A tryptophan sits on the strands that form this binding site, with a phenylalanine and an isoleucine nearby and charged residues around them. The target is the single-stranded DNA-binding protein of Prevotella sp., and the binder is a 71-residue miniprotein of three helices. Every structure and binding effect described here is computed rather than measured.

Target sequence: MNNLTIIGRLGAEPVVRTTKETIFARISLGVNHKKDNVEETEWLEVILWNNLASVAQQYYHTGDKVYVKGHLSSSSYEDKEGVTHNVTQIVADDIEKLSTAKRNIQEQSK

Starting binder: MNERLDREVRKEIPMLMMFAKMRVKKDGKSIDEALEEIKEILLQEFPDYSEKEIEEVLNSFKDEIIQFVNN

Each variant makes swaps in the parent, the best binder so far, and replaces it only by ranking higher.

The first variant is E40Q+E64F+Q67L. Binder Glu40 touches target Thr19 and Lys20, while binder Glu64 and Gln67 lie along target Tyr77 to Asp79. Prediction places the variant far below the parent. No reliable bound arrangement emerges, so the loss cannot be traced to one swap.

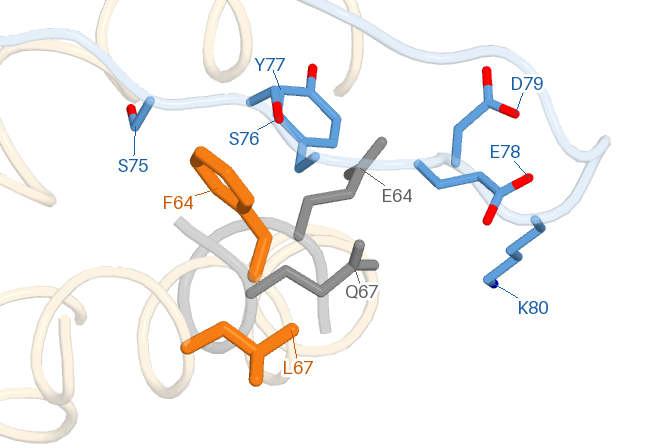
E64F+Q67L near target Tyr77 to Asp79, with old side chains gray, new ones orange and target residues blue. These views use one predicted model apiece and draw its polar contacts as dashes; the text goes by what most predictions agree on, which may be fewer bonds.

Q44N shortens a helix 2 side chain that hydrogen-bonds to the backbone of target Thr18. The modelled grip is tighter, and this variant becomes the parent. The new asparagine only grazes Thr18, so the contacts do not explain the gain.

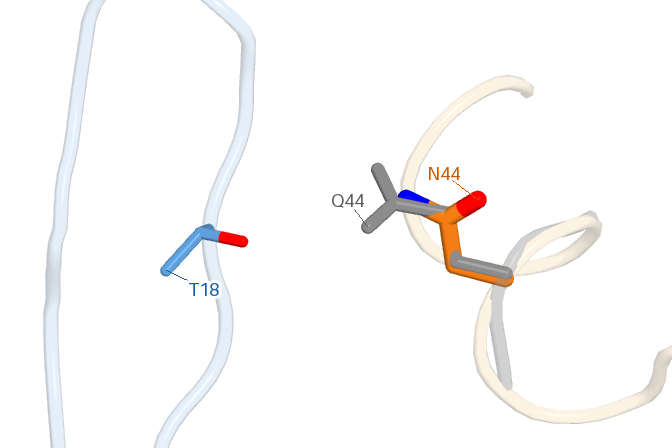
Q44N beside target Thr18.

M22A+E40D+I41M alters binder Glu40 along with Met22, which rests on target Trp49, and Ile41, which meets target Arg17, Thr19 and Phe24. The result is predicted to be a much weaker binder. Binder Ala22 and Met41 keep those partners, but Asp40 loses its hold, and Lys21 gives up hydrogen bonds to target Ser73 and Ser74. Aspartate may be too short here, though its effect is not isolated.

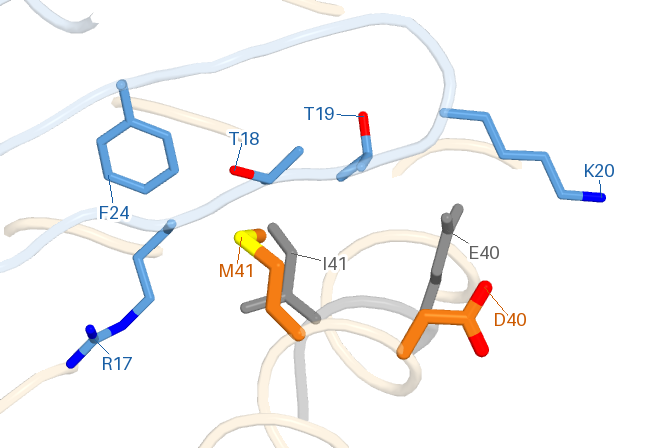
E40D+I41M near target Arg17, Thr19, Lys20 and Phe24.

E12R+K29T+E37D changes charged positions: binder Glu12 pairs with target Arg17, and binder Lys29 with target Glu21, which also lies near the like-charged binder Glu37. Computed binding falls sharply, and no dependable complex is found. Removing salt bridges and setting arginine against arginine are plausible causes.

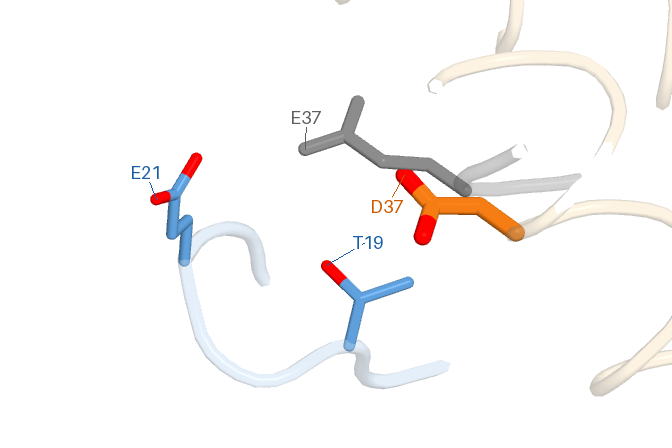
E37D near target Thr19 and Glu21.

M22R+I41A replaces the methionine on target Trp49 and the isoleucine against target Arg17, Thr19 and Phe24. The pair is predicted to be about neutral and is not kept. Binder Arg22 still lies on the tryptophan, while Ala41 scarcely reaches the target. New helix 1 contacts with target Phe24, Ile47 and Trp49 may compensate.

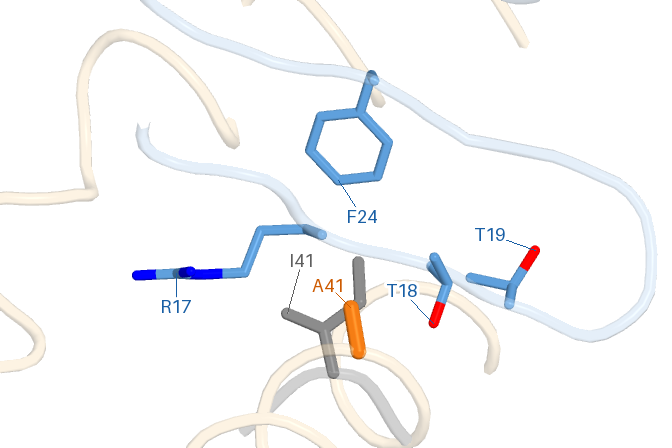
I41A near target Arg17, Thr19 and Phe24.

M22R alone changes only the methionine facing target Trp49. It ranks about level with the parent in prediction and is set aside. Arginine retains the contact, probably because its long chain and flat, charged tip also suit an aromatic ring.

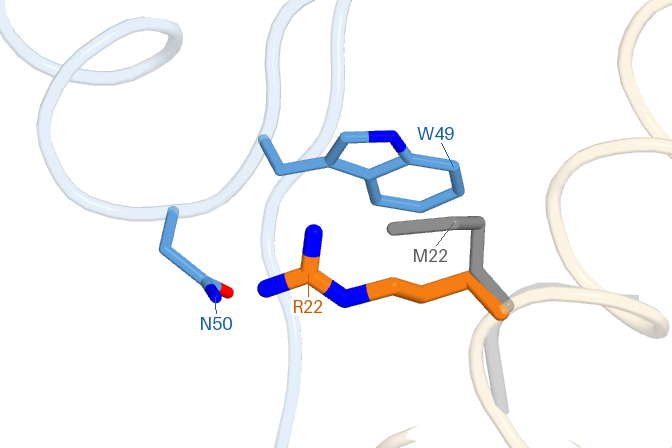
M22R beside target Trp49 and Asn50.

M15L swaps a helix 1 residue lying over target Phe24, Ala25 and Arg26. The expected grip is hardly tighter or looser, so the parent stays. Leucine drops Ala25 but keeps the others, apparently an adequate hydrophobic substitute.

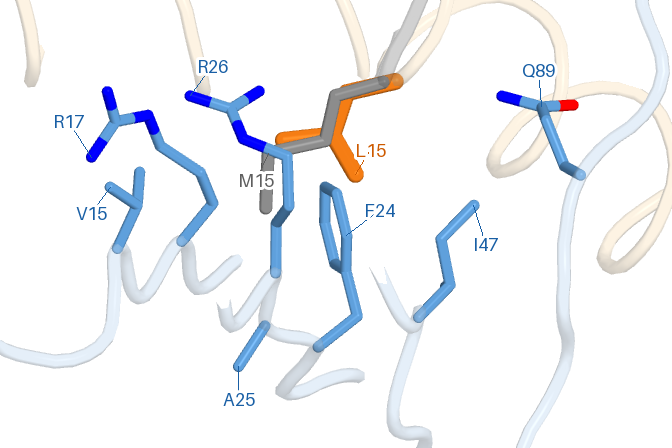
M15L over target Phe24, Ala25 and Arg26.

M15F+M22H+I41V changes that same methionine, the one on target Trp49, and the isoleucine by target Arg17, Thr19 and Phe24. The design becomes a tighter binder in the model, and all three swaps are carried forward. Binder Phe15 extends its contacts to target Arg17 and Ile47, His22 stays on the tryptophan, and Val41 releases the threonine. Binder Glu12 gains a salt bridge to target Arg26. Broader coverage by the phenyl ring may help, but no swap can be credited alone.

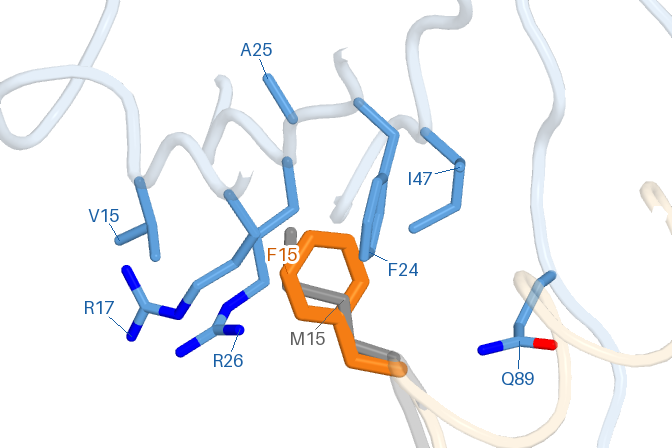
M15F among target Arg17, Phe24, Arg26 and Ile47.

F15D puts a short acid in place of the ring spanning target Arg17, Phe24, Ala25, Arg26 and Ile47. Predicted binding drops steeply. Aspartate forms salt bridges with both arginines but leaves the nonpolar residues, suggesting that charge pairing cannot replace hydrophobic burial here.

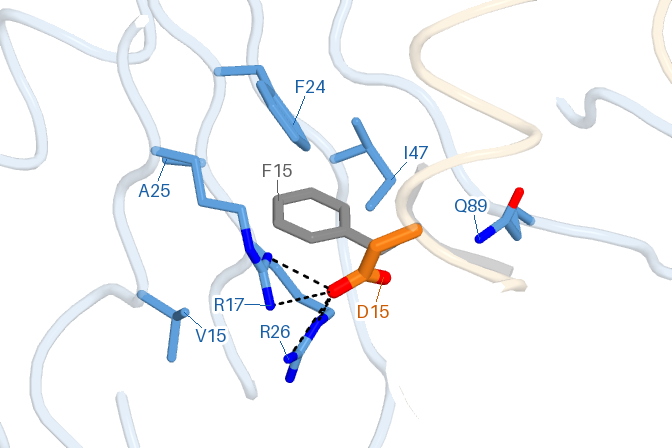
F15D among target Arg17, Phe24, Arg26 and Ile47.

E12D+F15E+K21G replaces the same ring, shortens the glutamate paired with target Arg17 and Arg26, and removes the lysine bonded to target Ser73 and Ser74. The combination strongly disfavors modelled binding. Binder Glu15 pairs with both arginines and reaches target Phe24 and Ile47, while binder Asp12 keeps only target Arg17 and the glycine makes no lasting contact. A charge against nonpolar surface, lost hydrogen bonds and glycine's poor fit in helices could all contribute.

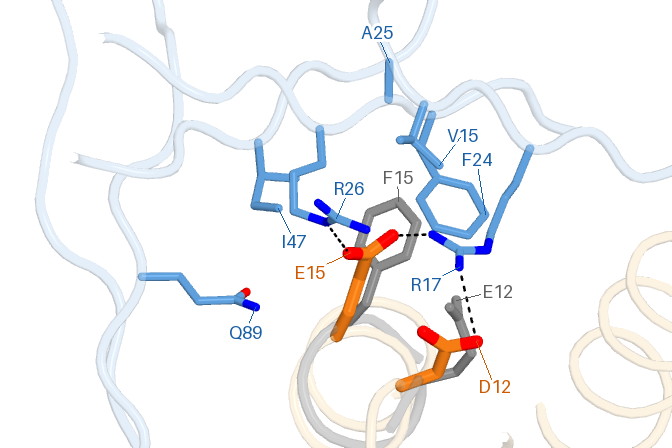
E12D+F15E near target Arg17, Phe24 and Arg26.

F68Q+N71T alters the binder's C-terminal end, where Phe68 rests on target Ser75 and Val87, and Asn71 brushes target Ser75 and Ser76. The calculation puts it far beneath the parent. Binder Gln68 bonds to the Ser76 backbone but leaves Val87, and Thr71 finds no stable partner. Binder Gln67 also loses target Tyr77 and Glu78, so helix 3 may sit less securely.

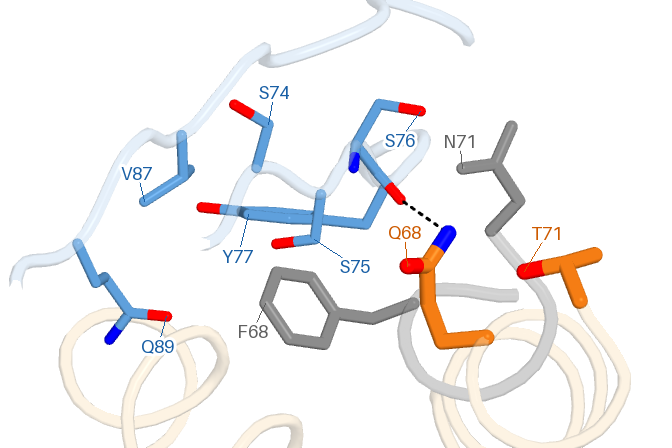
F68Q+N71T near target Ser75, Ser76 and Val87.

F15G+H22W removes the ring over target Phe24 and Ile47 and enlarges the residue on target Trp49. The predicted grip is much looser. Binder Trp22 adds target Val91, but Gly15 only skims target Phe24. The vacated patch and a more flexible helix probably outweigh any added packing.

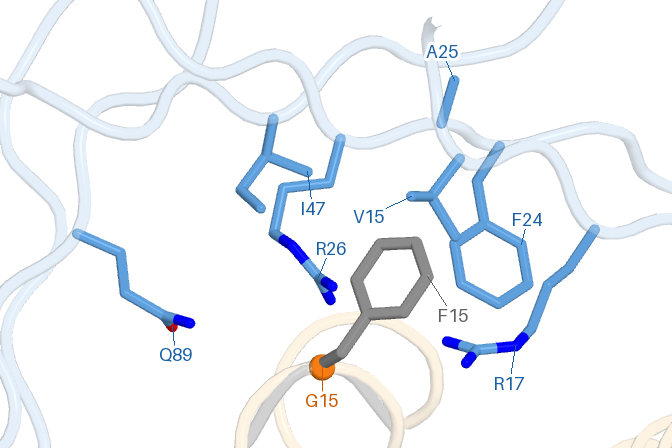
F15G over target Phe24, Arg26 and Ile47.

P14I+F19L replaces binder Pro14, whose backbone bonds to target Gln89, and binder Phe19, which touches target Thr22, Phe24 and Trp49. The binder is predicted to become tighter and is the new parent. Its Ile14 nestles against target Tyr77, Val87 and Gln89, its Leu19 retains Phe24 and Trp49, and its Lys21 gains a bond to target Ser75. Added nonpolar contact and removal of a helical proline are plausible reasons, although neither swap is tested separately.

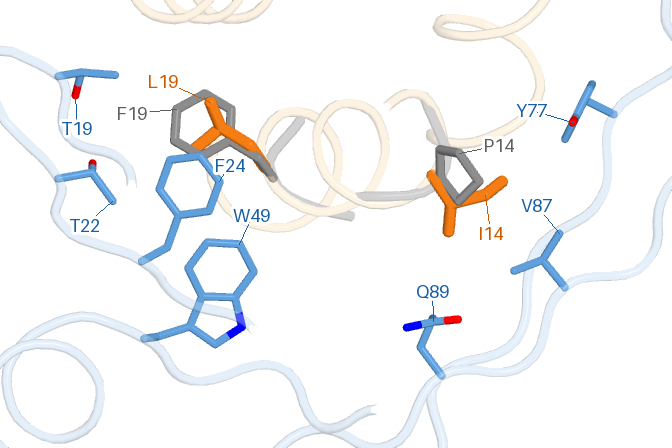
P14I+F19L near target Phe24, Trp49, Tyr77, Val87 and Gln89.

E45K+E64D+F68L reverses the charge paired with target Arg17, shortens the glutamate on target Tyr77 and Asp79, and replaces the ring on target Ser75, Tyr77 and Val87. Expected binding goes far down, with no trustworthy placement of the binder. Repulsion between the new lysine and Arg17 is one possible cause.

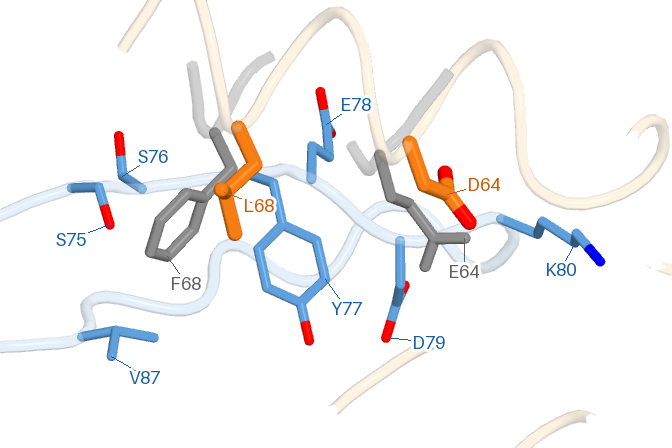
E64D+F68L near target Ser75, Tyr77, Asp79 and Val87.

L19V trims the leucine against target Phe24 and Trp49. It heavily disfavors computed binding. Valine still touches both rings, but binder Ile14 loses target Tyr77 and Gln89, and binder Phe15 loses target Arg17. The shorter, beta-branched side chain may shift how helix 1 is seated.

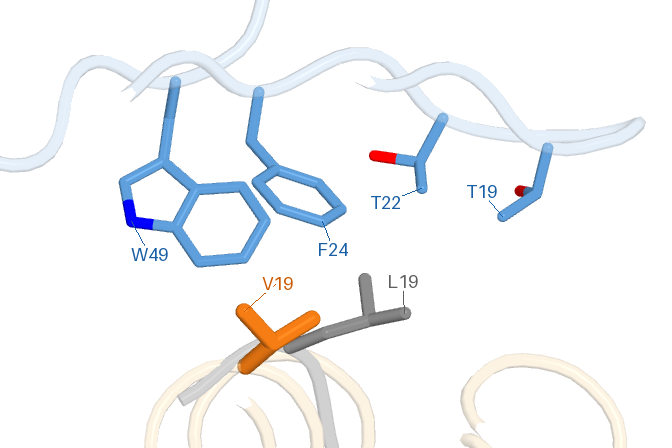
L19V beside target Phe24 and Trp49.

E45D+F68Q shortens the acid paired with target Arg17 and exchanges the ring on target Ser75, Tyr77 and Val87 for an amide. Modelling ranks it far below the parent. Binder Asp45 keeps the salt bridge, whereas Gln68 holds only a hydrogen bond to the serine, and binder Lys21 loses its bonds to target Ser73, Ser74 and Ser75. The missing ring seems the likelier cause, though it is never swapped alone.

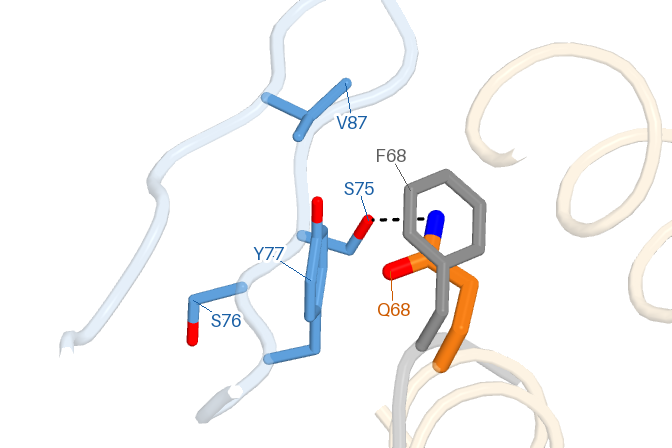
F68Q near target Ser75, Tyr77 and Val87.

The best design carries P14I+M15F+F19L+M22H+I41V+Q44N. It is predicted to bind far better than the starting binder, through a confidently modelled interface.

Final binder: MNERLDREVRKEIIFLMMLAKHRVKKDGKSIDEALEEIKEVLLNEFPDYSEKEIEEVLNSFKDEIIQFVNN

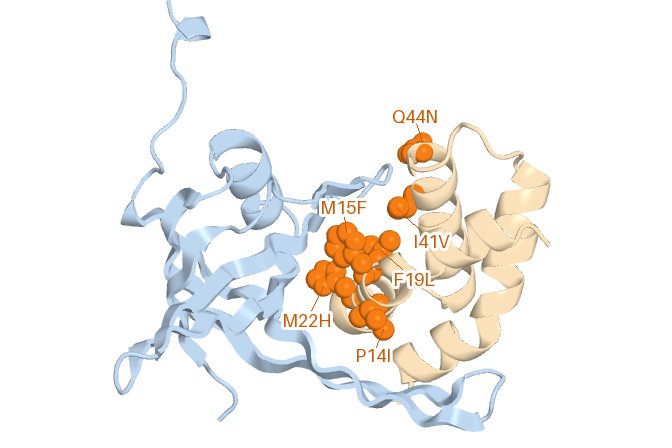
The final complex, with the target pale blue, the binder pale orange and side chains that differ from the start as orange spheres.

The predictions favor a hydrophobic face on helix 1, laid across the target's strands. Binder position 15 suits a large nonpolar side chain over target Phe24 and Ile47, and acids fare poorly there despite the flanking arginines. Position 19 suits leucine rather than valine against target Phe24 and Trp49, alongside isoleucine at binder position 14 against target Tyr77 and Val87. Binder positions 22 and 41 are more permissive: methionine, arginine or histidine can occupy the former, and smaller nonpolar residues the latter. Asparagine is preferred to glutamine at position 44, for unclear reasons.

On the less direct evidence of combined swaps, the predictions also favor keeping binder Phe68 on target Tyr77 and Val87, binder Lys21 bonded to the target's serines, and binder Glu40 within reach of target Thr19 and Lys20. They favor acids at binder positions 12 and 45, facing the target's arginines, and weigh against reversing those charges or placing glycine in helix 1.